Changes to a minibinder against an NAD(P)-binding domain-containing protein

The target was an NAD(P)-binding domain-containing protein from Myxococcia.

Target sequence: MRVFVAGATGATGAVFVPLAAARGHELRLHVRPQTAARHAFGQDPRAQVLDLADHDALDAAVRGCDAVVSLVGTMRARFGAGDTYESADIGSTRQLVEAAKREGVSRFLLLSSFGAGGMGAYLKMKGECERIVREAPGLRWTIFRPAALVSPEGEAGGAHGKREVPAVAVAAGALMRRLPGLRDMADDWRPIPLEVLATAMVAVLETPRDNCILSGRDLWPLGGA

Starting minibinder: MTRRERIEREREKIREVIELLKEEIRKLDKMPPTFETEMERDIYRYQLQKAYQAFDKAEKALQ

The predicted pose of the binder on its target:
Amino acid sequence: MRVFVAGATGATGAVFVPLAAARGHELRLHVRPQTAARHAFGQDPRAQVLDLADHDALDAAVRGCDAVVSLVGTMRARFGAGDTYESADIGSTRQLVEAAKREGVSRFLLLSSFGAGGMGAYLKMKGECERIVREAPGLRWTIFRPAALVSPEGEAGGAHGKREVPAVAVAAGALMRRLPGLRDMADDWRPIPLEVLATAMVAVLETPRDNCILSGRDLWPLGGA
Amino acid sequence: MTRRERIEREREKIREVIELLKEEIRKLDKMPPTFETEMERDIYRYQLQKAYQAFDKAEKALQ
């Protein structure tokens, strides 16, 4: 498939992009102009260096794609640069959905979060991104709601989960999973390796699950069970 | 194991998870606010809400 990937330079993109390429998918990697000089993907021949608000450039990059994959998330450094959830995450989602609509690209995969639409600024932002996608007429969307993400050890240069995954998340998931009435909730709550998430997203590219929200209970079997 | 015994064990595990989540939220409340601490706090509070709902369902099933 020919796939436009937004948020390709982040931690999820670092795992998703090689996996999708290894499956033979043709990738167009969105890279912001200000990032292009600093990230290895900025020199990648698949790079589409553009501002998402540049509608002509975005439309040209999306044109002829079979799907759009949004891995967009606000990074800590961007908060220091004055970005907000509205200016970054929600705005980017809106631009991608509008470009997909303008270019007739109906397949849209959105990386969201477990609890999207819940209390708090982060979950409200994820809920708003989901709403923009769900309410787009004619869009064949799939929303991915993983719990906490675990980076690969040693491969991504310190992205191996230096944030200690709380012992409660690991222990609770393991114990609850053994009890039949709690297994689905445990799977929804378990921290998910980026490899599992990325594998599940590639599987959905290849075997569509239209207008579905996929949580941990769905992602674990798709991604590596 | 009977249905009642299974529900009782599930309730006890949910109670344990509730206490662990409350402790993790307390730890986050003592940390400087960042994107990561805000994200984690939002998620753990959502899990806590779901755990309370599951506990209440188990309690009602044992009446």

All structures and changes in binding described here were computed by a model, and none was measured.

1. The variant combining Glu10→His, Leu21→Ala and Glu24→Pro was predicted to bind less tightly than the starting design, which remained the current lead. In the binder's first helix, Glu10 had rested against target Leu179, Gly181 and Leu182 and hydrogen-bonded to the Gly181 backbone, whereas histidine only grazed this loop. Alanine fell short of target Trp189, which Leu21 had reached. Pro24 kept the contact with target Val168, although proline can strain a helix. Any of the three changes could have contributed.

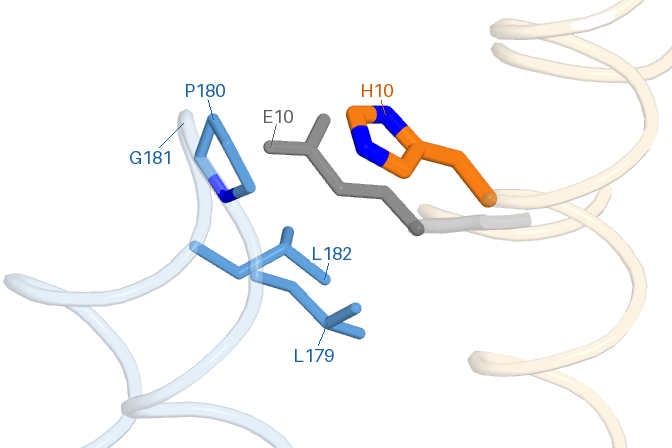
Glu10→His beside target Leu179, Pro180, Gly181 and Leu182, with the old side chain gray, the new one orange and the target's residues blue. These views use one predicted model apiece and draw its polar contacts as dashes; only those that persist from model to model count as bonds in the text.

2. Carrying Phe35→Glu, the binder formed a far weaker predicted interaction than the current lead. Phe35, at the start of the second helix, had nestled among target Thr74, Phe79, Tyr85 and Tyr122. Glutamate left this largely aromatic cluster and lay against target Arg76, while the binder's Glu36 lost its salt bridge to that arginine. In this setting, the glutamate apparently found nothing to make up for the ring's contacts.

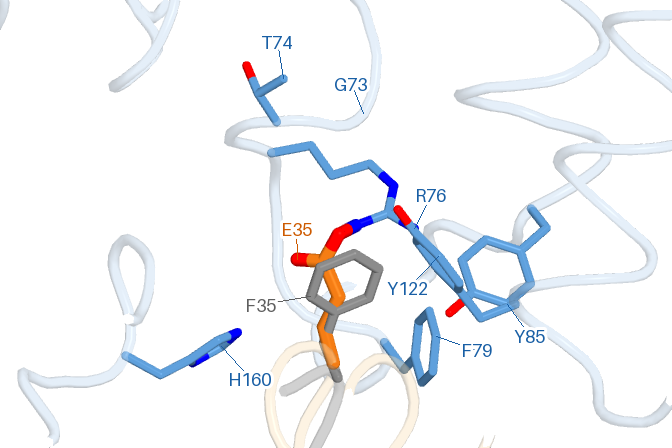
Phe35→Glu with target Thr74, Arg76, Phe79, Tyr85 and Tyr122.

3. The set Glu36→Asp, Glu40→Lys and Asp42→Ser fell far below the current lead in predicted binding. In the second helix, Asp42 had hydrogen-bonded to the backbone of target Ala121, Tyr122 and Leu123, at the beginning of a helix. A carboxylate suits such a site because the first turn of a helix exposes unpaired NH groups. Serine lost all three bonds and kept only a contact with Tyr122. The shorter Asp36 also gave up the salt bridge to target Arg76, while position 40 was peripheral with either residue. The missing backbone bonds were a likely cause, though not an isolated one.

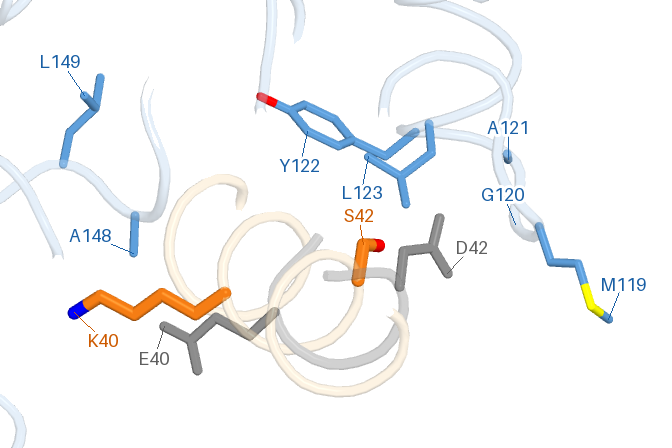
Asp42→Ser and Glu40→Lys with target residues Met119 to Leu123, Ala148 and Leu149.

4. Tyr44→Phe left predicted binding about unaltered, and the current lead was kept. The tyrosine, in the second helix, had leaned on target Pro166, whereas phenylalanine made no consistent contact. Neither the hydroxyl group nor the contact with the proline seemed to contribute much.

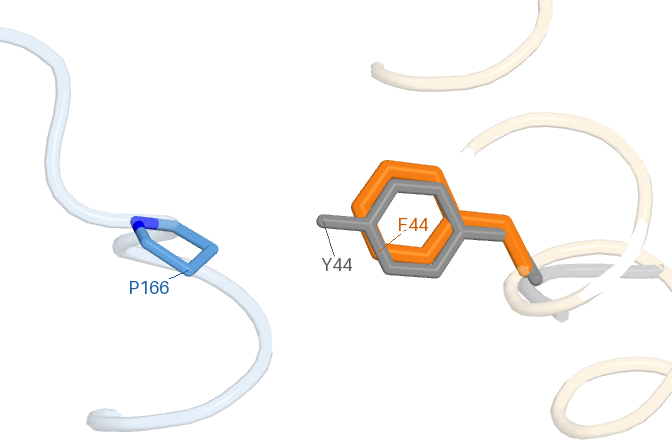
Tyr44→Phe near target Pro166.

5. Together, Arg9→Ser, Glu24→Tyr and Asp42→Leu were expected to weaken binding greatly. The model could not place this variant reliably, so its new contacts were unknown. In the current lead, the binder's Arg9 only brushed target Leu179, and Glu24 touched target Val168. Leucine resembles aspartate in shape but cannot accept hydrogen bonds, which made the change at position 42 the most plausible source of the loss.

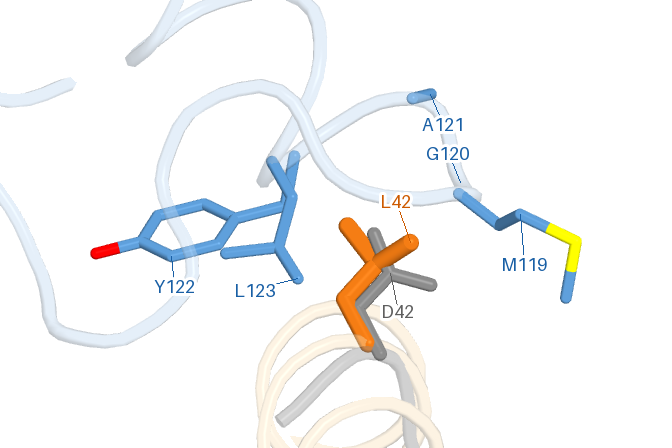
Asp42→Leu beside target residues Met119 to Leu123, with the variant laid onto the earlier design's pose.

6. Glu10→Leu, Phe35→Pro and Met39→Glu yielded a binder modelled to grip the target far less firmly than the current lead. Leu10 stayed against target Leu179 and Leu182 but lost the hydrogen bond to Gly181. Pro35 reached target Thr74 and Phe79 but neither of the tyrosines that phenylalanine had touched. Glu39 remained against target Tyr122 and added a hydrogen bond to it. The binder also shifted, and its Ile14 and Leu21 lost their nonpolar contacts. New polar interactions, including a salt bridge from binder Glu24 to target Arg163, apparently did not compensate.

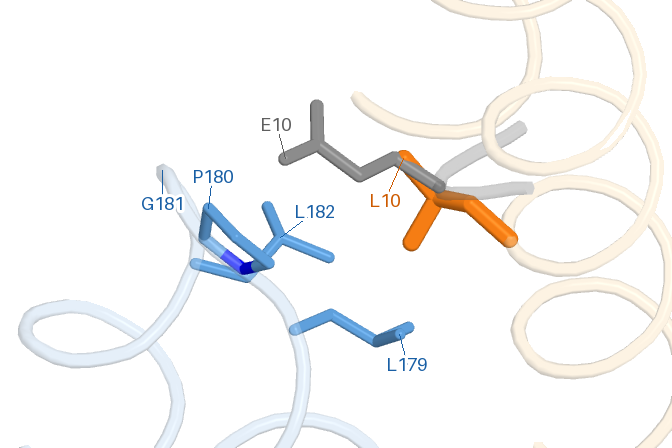
Glu10→Leu with target Leu179, Pro180, Gly181 and Leu182.

7. Taken alone, Met39→Phe was predicted to make the binder hold the target far less tightly than the current lead. Methionine, in the second helix, had lain against target Tyr122, and the variant had no dependable bound arrangement. A rigid ring may not have fitted where the slender, flexible side chain did, but no contacts were available to confirm this.

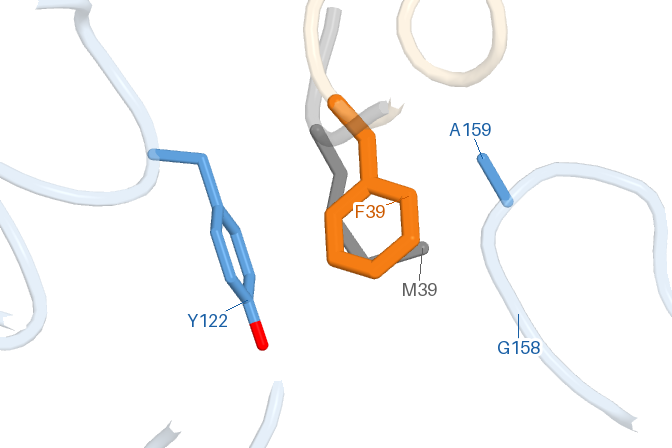
Met39→Phe near target Tyr122, Gly158 and Ala159.

8. Carrying Arg9→Val, Phe35→Leu and Tyr46→His, the binder formed a weaker computed interaction than the current lead. Val9 made fuller contact with target Leu179 than arginine had, and His46 preserved the tyrosine's contacts with target Phe114, Gly115 and Leu123. Leu35 touched target Thr74 and Met75 but none of the three aromatic residues that had surrounded phenylalanine. This was the most conspicuous loss and suggested that hydrophobicity alone was not enough at position 35, although the other changes may have shared the cost.

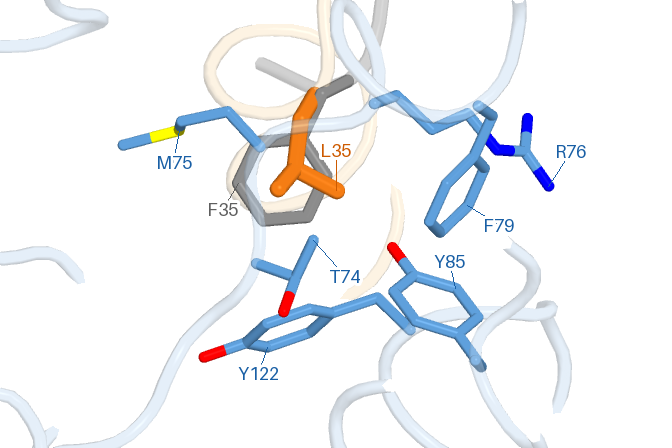
Phe35→Leu with target Thr74, Met75, Phe79, Tyr85 and Tyr122.

9. The set Leu21→Val, Asp42→Met and Tyr46→Gln stood far below the current lead in predicted binding. No trustworthy complex emerged. The changes shortened the side chain that had reached target Trp189, removed the carboxylate that had bound the target's backbone, and took away the ring that had lain against target Phe114. Their separate effects could not be told apart.

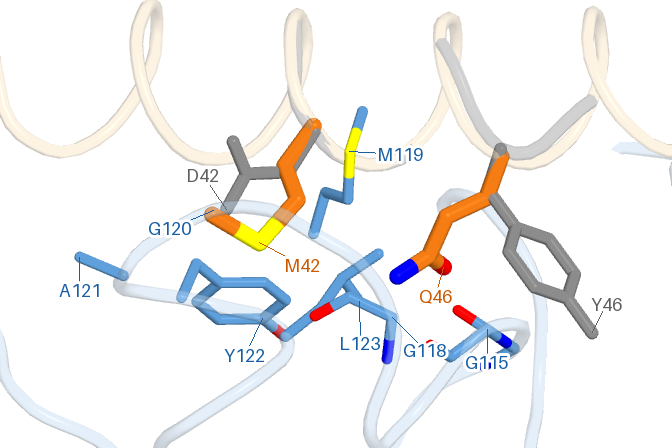
Asp42→Met and Tyr46→Gln beside target Phe114, Gly115 and residues Gly118 to Leu123, with the variant laid onto the earlier design's pose.

10. Tyr46→Asn produced much weaker predicted binding. The tyrosine, in the second helix, had covered target Phe114, Gly115 and Leu123, and asparagine reached only Leu123. The binder's Lys50 moved against Phe114, but Phe35 lost touch with target Phe79 and the Glu36 salt bridge disappeared. This single change suggested that the patch needed a broad side chain, a reading consistent with histidine having kept all three contacts.

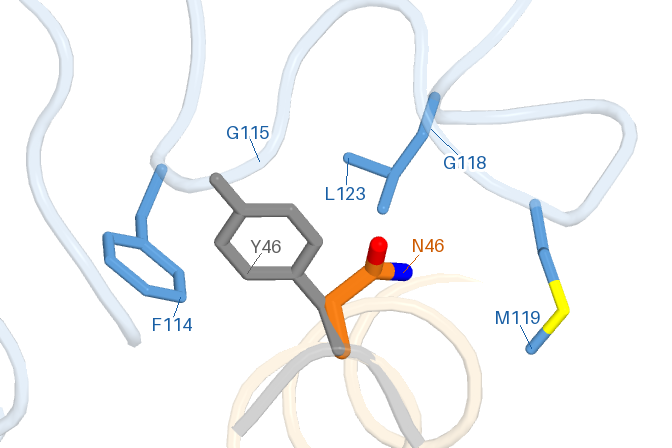
Tyr46→Asn with target Phe114, Gly115, Met119 and Leu123.

11. Glu24→Val, Asp42→Asn and Tyr44→Val were together expected to weaken binding severely. The model found no convincing placement for the variant. The binder's Glu24 and Tyr44 had touched target Val168 and Pro166, respectively, and valine is a poor helix former at either position. Asparagine keeps the size of Asp42 but loses its charge and one accepting oxygen. The result hinted that even this close substitute was inadequate at the target's helix end, though the valines may also have mattered.

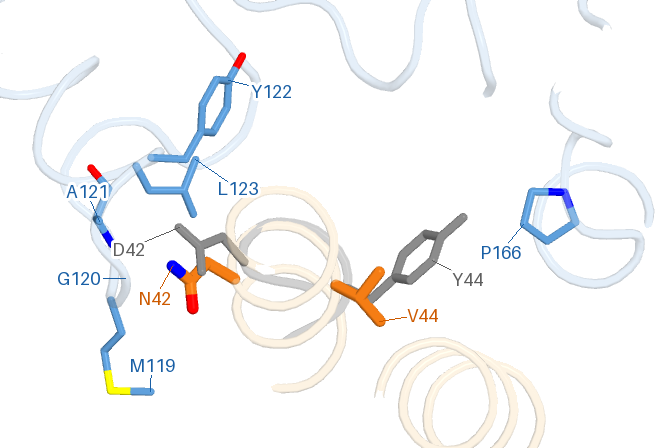
Asp42→Asn and Tyr44→Val beside target residues Met119 to Leu123 and Pro166, with the variant laid onto the earlier design's pose.

12. Ile43→Arg yielded a binder predicted to grip the target more firmly, and this variant became the current lead. Isoleucine, in the second helix, had only skimmed target Ser113, Phe114, Tyr122 and Leu123. The longer arginine formed a hydrogen bond to Ser113. The gain probably came from engaging a part of the target that isoleucine had left largely unused.

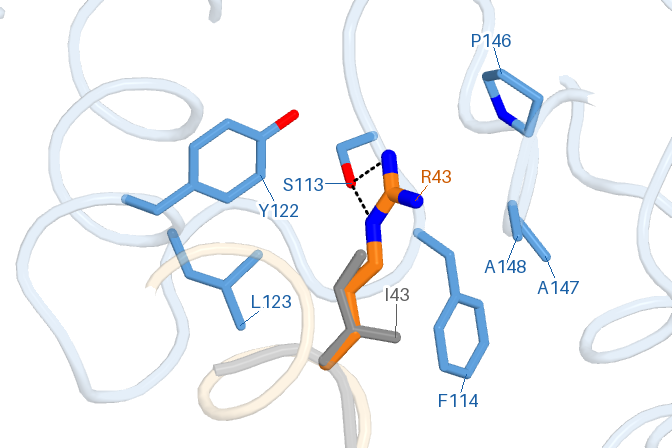
Ile43→Arg with target Ser113, Phe114, Tyr122 and Leu123.

13. The variant combining Lys13→Leu, Phe35→Tyr and Gln47→Pro was predicted to bind more tightly than the current lead and replaced it. Tyr35 stayed against target Tyr85 and Tyr122, exchanged Phe79 for Thr74 and Met125, and used its hydroxyl to hydrogen-bond to target Asp89. Where Gln47 had touched target Phe114 and Trp189, proline met a nonpolar group formed by Met176, Met185 and Trp189. Leu13 kept the lysine's contact with target Leu179 but not with Leu175. The binder also shifted, bringing its Leu20 and Leu21 against target Ala172. The added hydrogen bond and the nonpolar contacts were both plausible contributors, but no change could be credited alone.

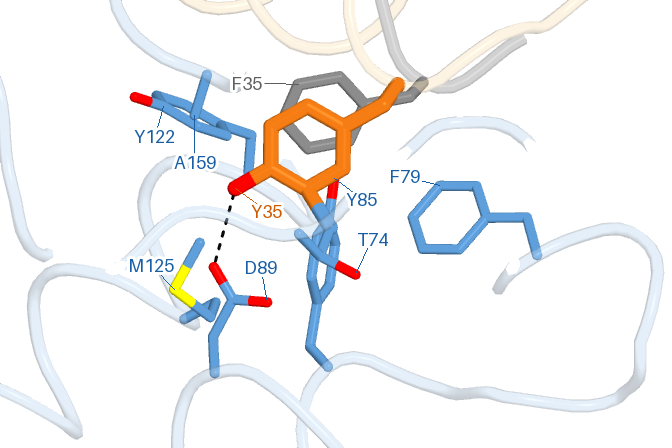
Phe35→Tyr with target Thr74, Phe79, Tyr85, Asp89, Tyr122 and Met125.

14. Carrying Tyr35→Glu, the binder formed a predicted interaction that roughly matched the current lead's, and the tyrosine was retained. Glutamate lost the hydrogen bond to target Asp89 and sat near its like charge. However, it stayed against target Tyr85 and Tyr122 and formed a salt bridge with target Arg78. In variant 2, the same residue had neither stayed with the tyrosines nor formed such a bridge. The cost of losing the ring therefore seemed to depend on what the replacement could reach in a given pose.

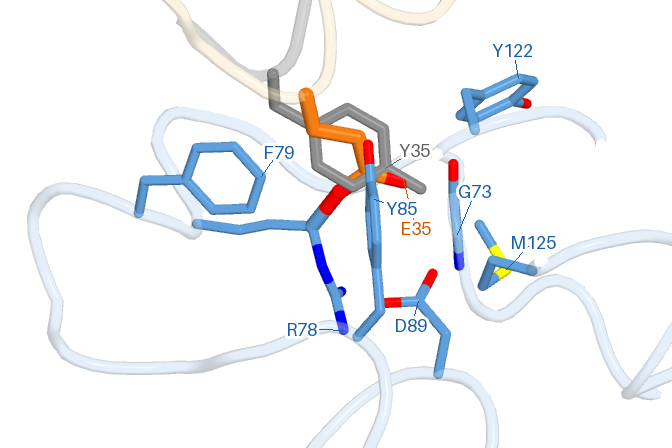
Tyr35→Glu with target Arg78, Tyr85, Asp89, Tyr122 and Met125.

15. The set Glu24→Leu, Lys27→Arg and Arg43→Leu outperformed the current lead in predicted binding and was carried forward. Leu24 kept the glutamate's contacts with target Pro166 and Val168 and added Ala169, putting a hydrocarbon side chain on a nonpolar surface. Arg27 just reached Val168, where lysine had made no lasting contact. By this stage, the binder's Arg43 no longer bonded to target Ser113, and its contact was a hydrogen bond from its own backbone to target Trp189. Leucine preserved that bond and added contact with target Phe114. The two leucines were the likelier contributors, though neither was tested alone.

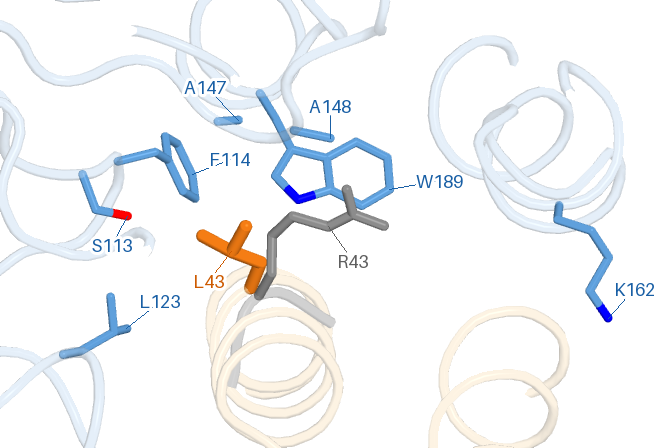
Arg43→Leu with target Ser113, Phe114, Leu123 and Trp189.

16. Glu38→Asp, Asp42→Met and Pro47→Lys produced far weaker predicted binding than the current lead. The variant's position on the target was too uncertain to assign contacts. The binder's Glu38 had lain against target Phe79 and Tyr85 and hydrogen-bonded to the latter, which a shorter aspartate might not reach. Methionine could not reproduce the backbone bonds of Asp42, and lysine brought a charge to the site lined by target Met176, Met185 and Trp189. Each change could have been costly.

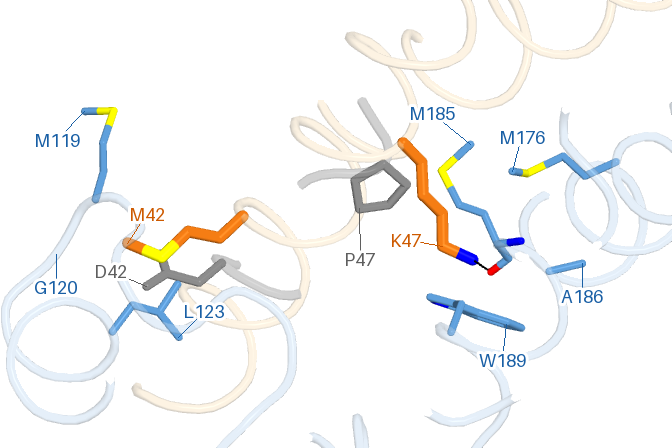
Asp42→Met and Pro47→Lys with target Met119, Gly120, Leu123, Met176, Met185 and Trp189.

17. Together, Leu20→Val, Arg27→Phe and Arg45→Phe were expected to weaken binding greatly. In the first helix, Leu20 had spanned target Val168, Ala171 and Ala172, whereas valine reached only Val168, and the neighbouring Leu21 also lost Ala172. Phe27 merely grazed target Val165, and Phe45 gave up the arginine's contact with target Met119. The added rings thus found little to bind, while the shorter residue at position 20 probably loosened the fit between the helices of binder and target.

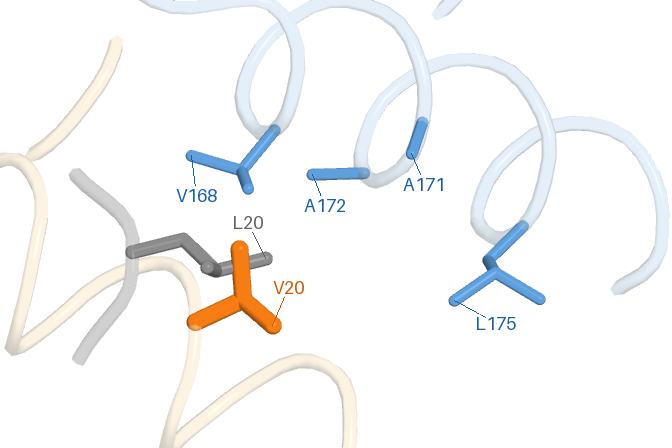
Leu20→Val with target Val168, Ala171, Ala172 and Leu175.

18. Thr34→Ser yielded a binder modelled to grip the target about as firmly as the current lead, and it was not adopted. Both residues, in the loop before the binder's second helix, made only glancing contact with target Phe79. The threonine's methyl group appeared to matter little.

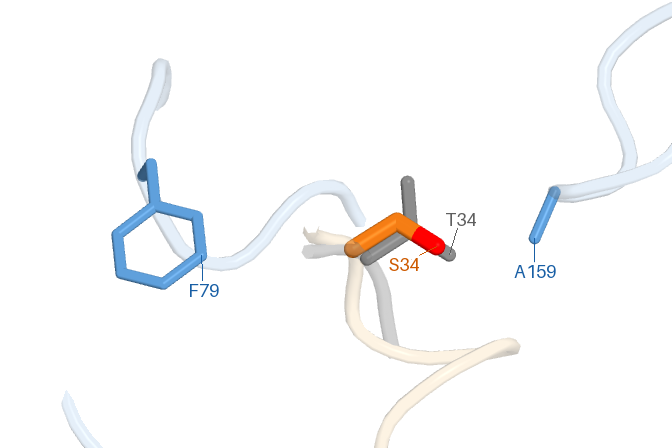
Thr34→Ser near target Phe79 and Ala159.

The best design overall was variant 15, which had a confidently modelled interface and was predicted to bind far better than the starting design. Relative to the start, it carried Lys13→Leu, Glu24→Leu, Lys27→Arg, Phe35→Tyr, Ile43→Leu and Gln47→Pro.

Final sequence: MTRRERIERERELIREVIELLKELIRRLDKMPPTYETEMERDLYRYPLQKAYQAFDKAEKALQ

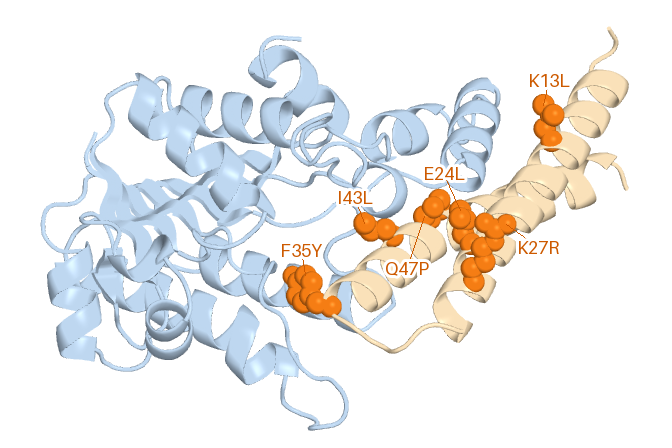
The whole final complex, with the target pale blue, the binder pale orange and the side chains that differ from the start shown as orange spheres.

Against this target, the predictions favored a second helix anchored by aspartate at binder position 42, bonded to the backbone of target Ala121, Tyr122 and Leu123. All variants lacking it fared far worse, though each carried other changes. Around it, they favored a flexible methionine at 39 and a broad ring at 46, over target Phe114, Gly115 and Leu123. Position 35 suited an aromatic residue against target Tyr85 and Tyr122, with glutamate tolerated only where it stayed there and paired with target Arg78. Arginine improved on isoleucine at 43, and the best design had leucine there against target Phe114.

Elsewhere, the predictions favored nonpolar side chains: leucines at binder positions 13, 20, 21 and 24 along the target surface from Pro166 to Leu179, and proline at 47 against target Met176, Met185 and Trp189. Support for these came only from combined changes. Small changes at binder positions 34 and 44 made little difference. The changes to avoid were replacing Asp42, putting phenylalanine at 39, shrinking Tyr46 to a small polar residue and, less certainly, shortening the leucines at 20 and 21.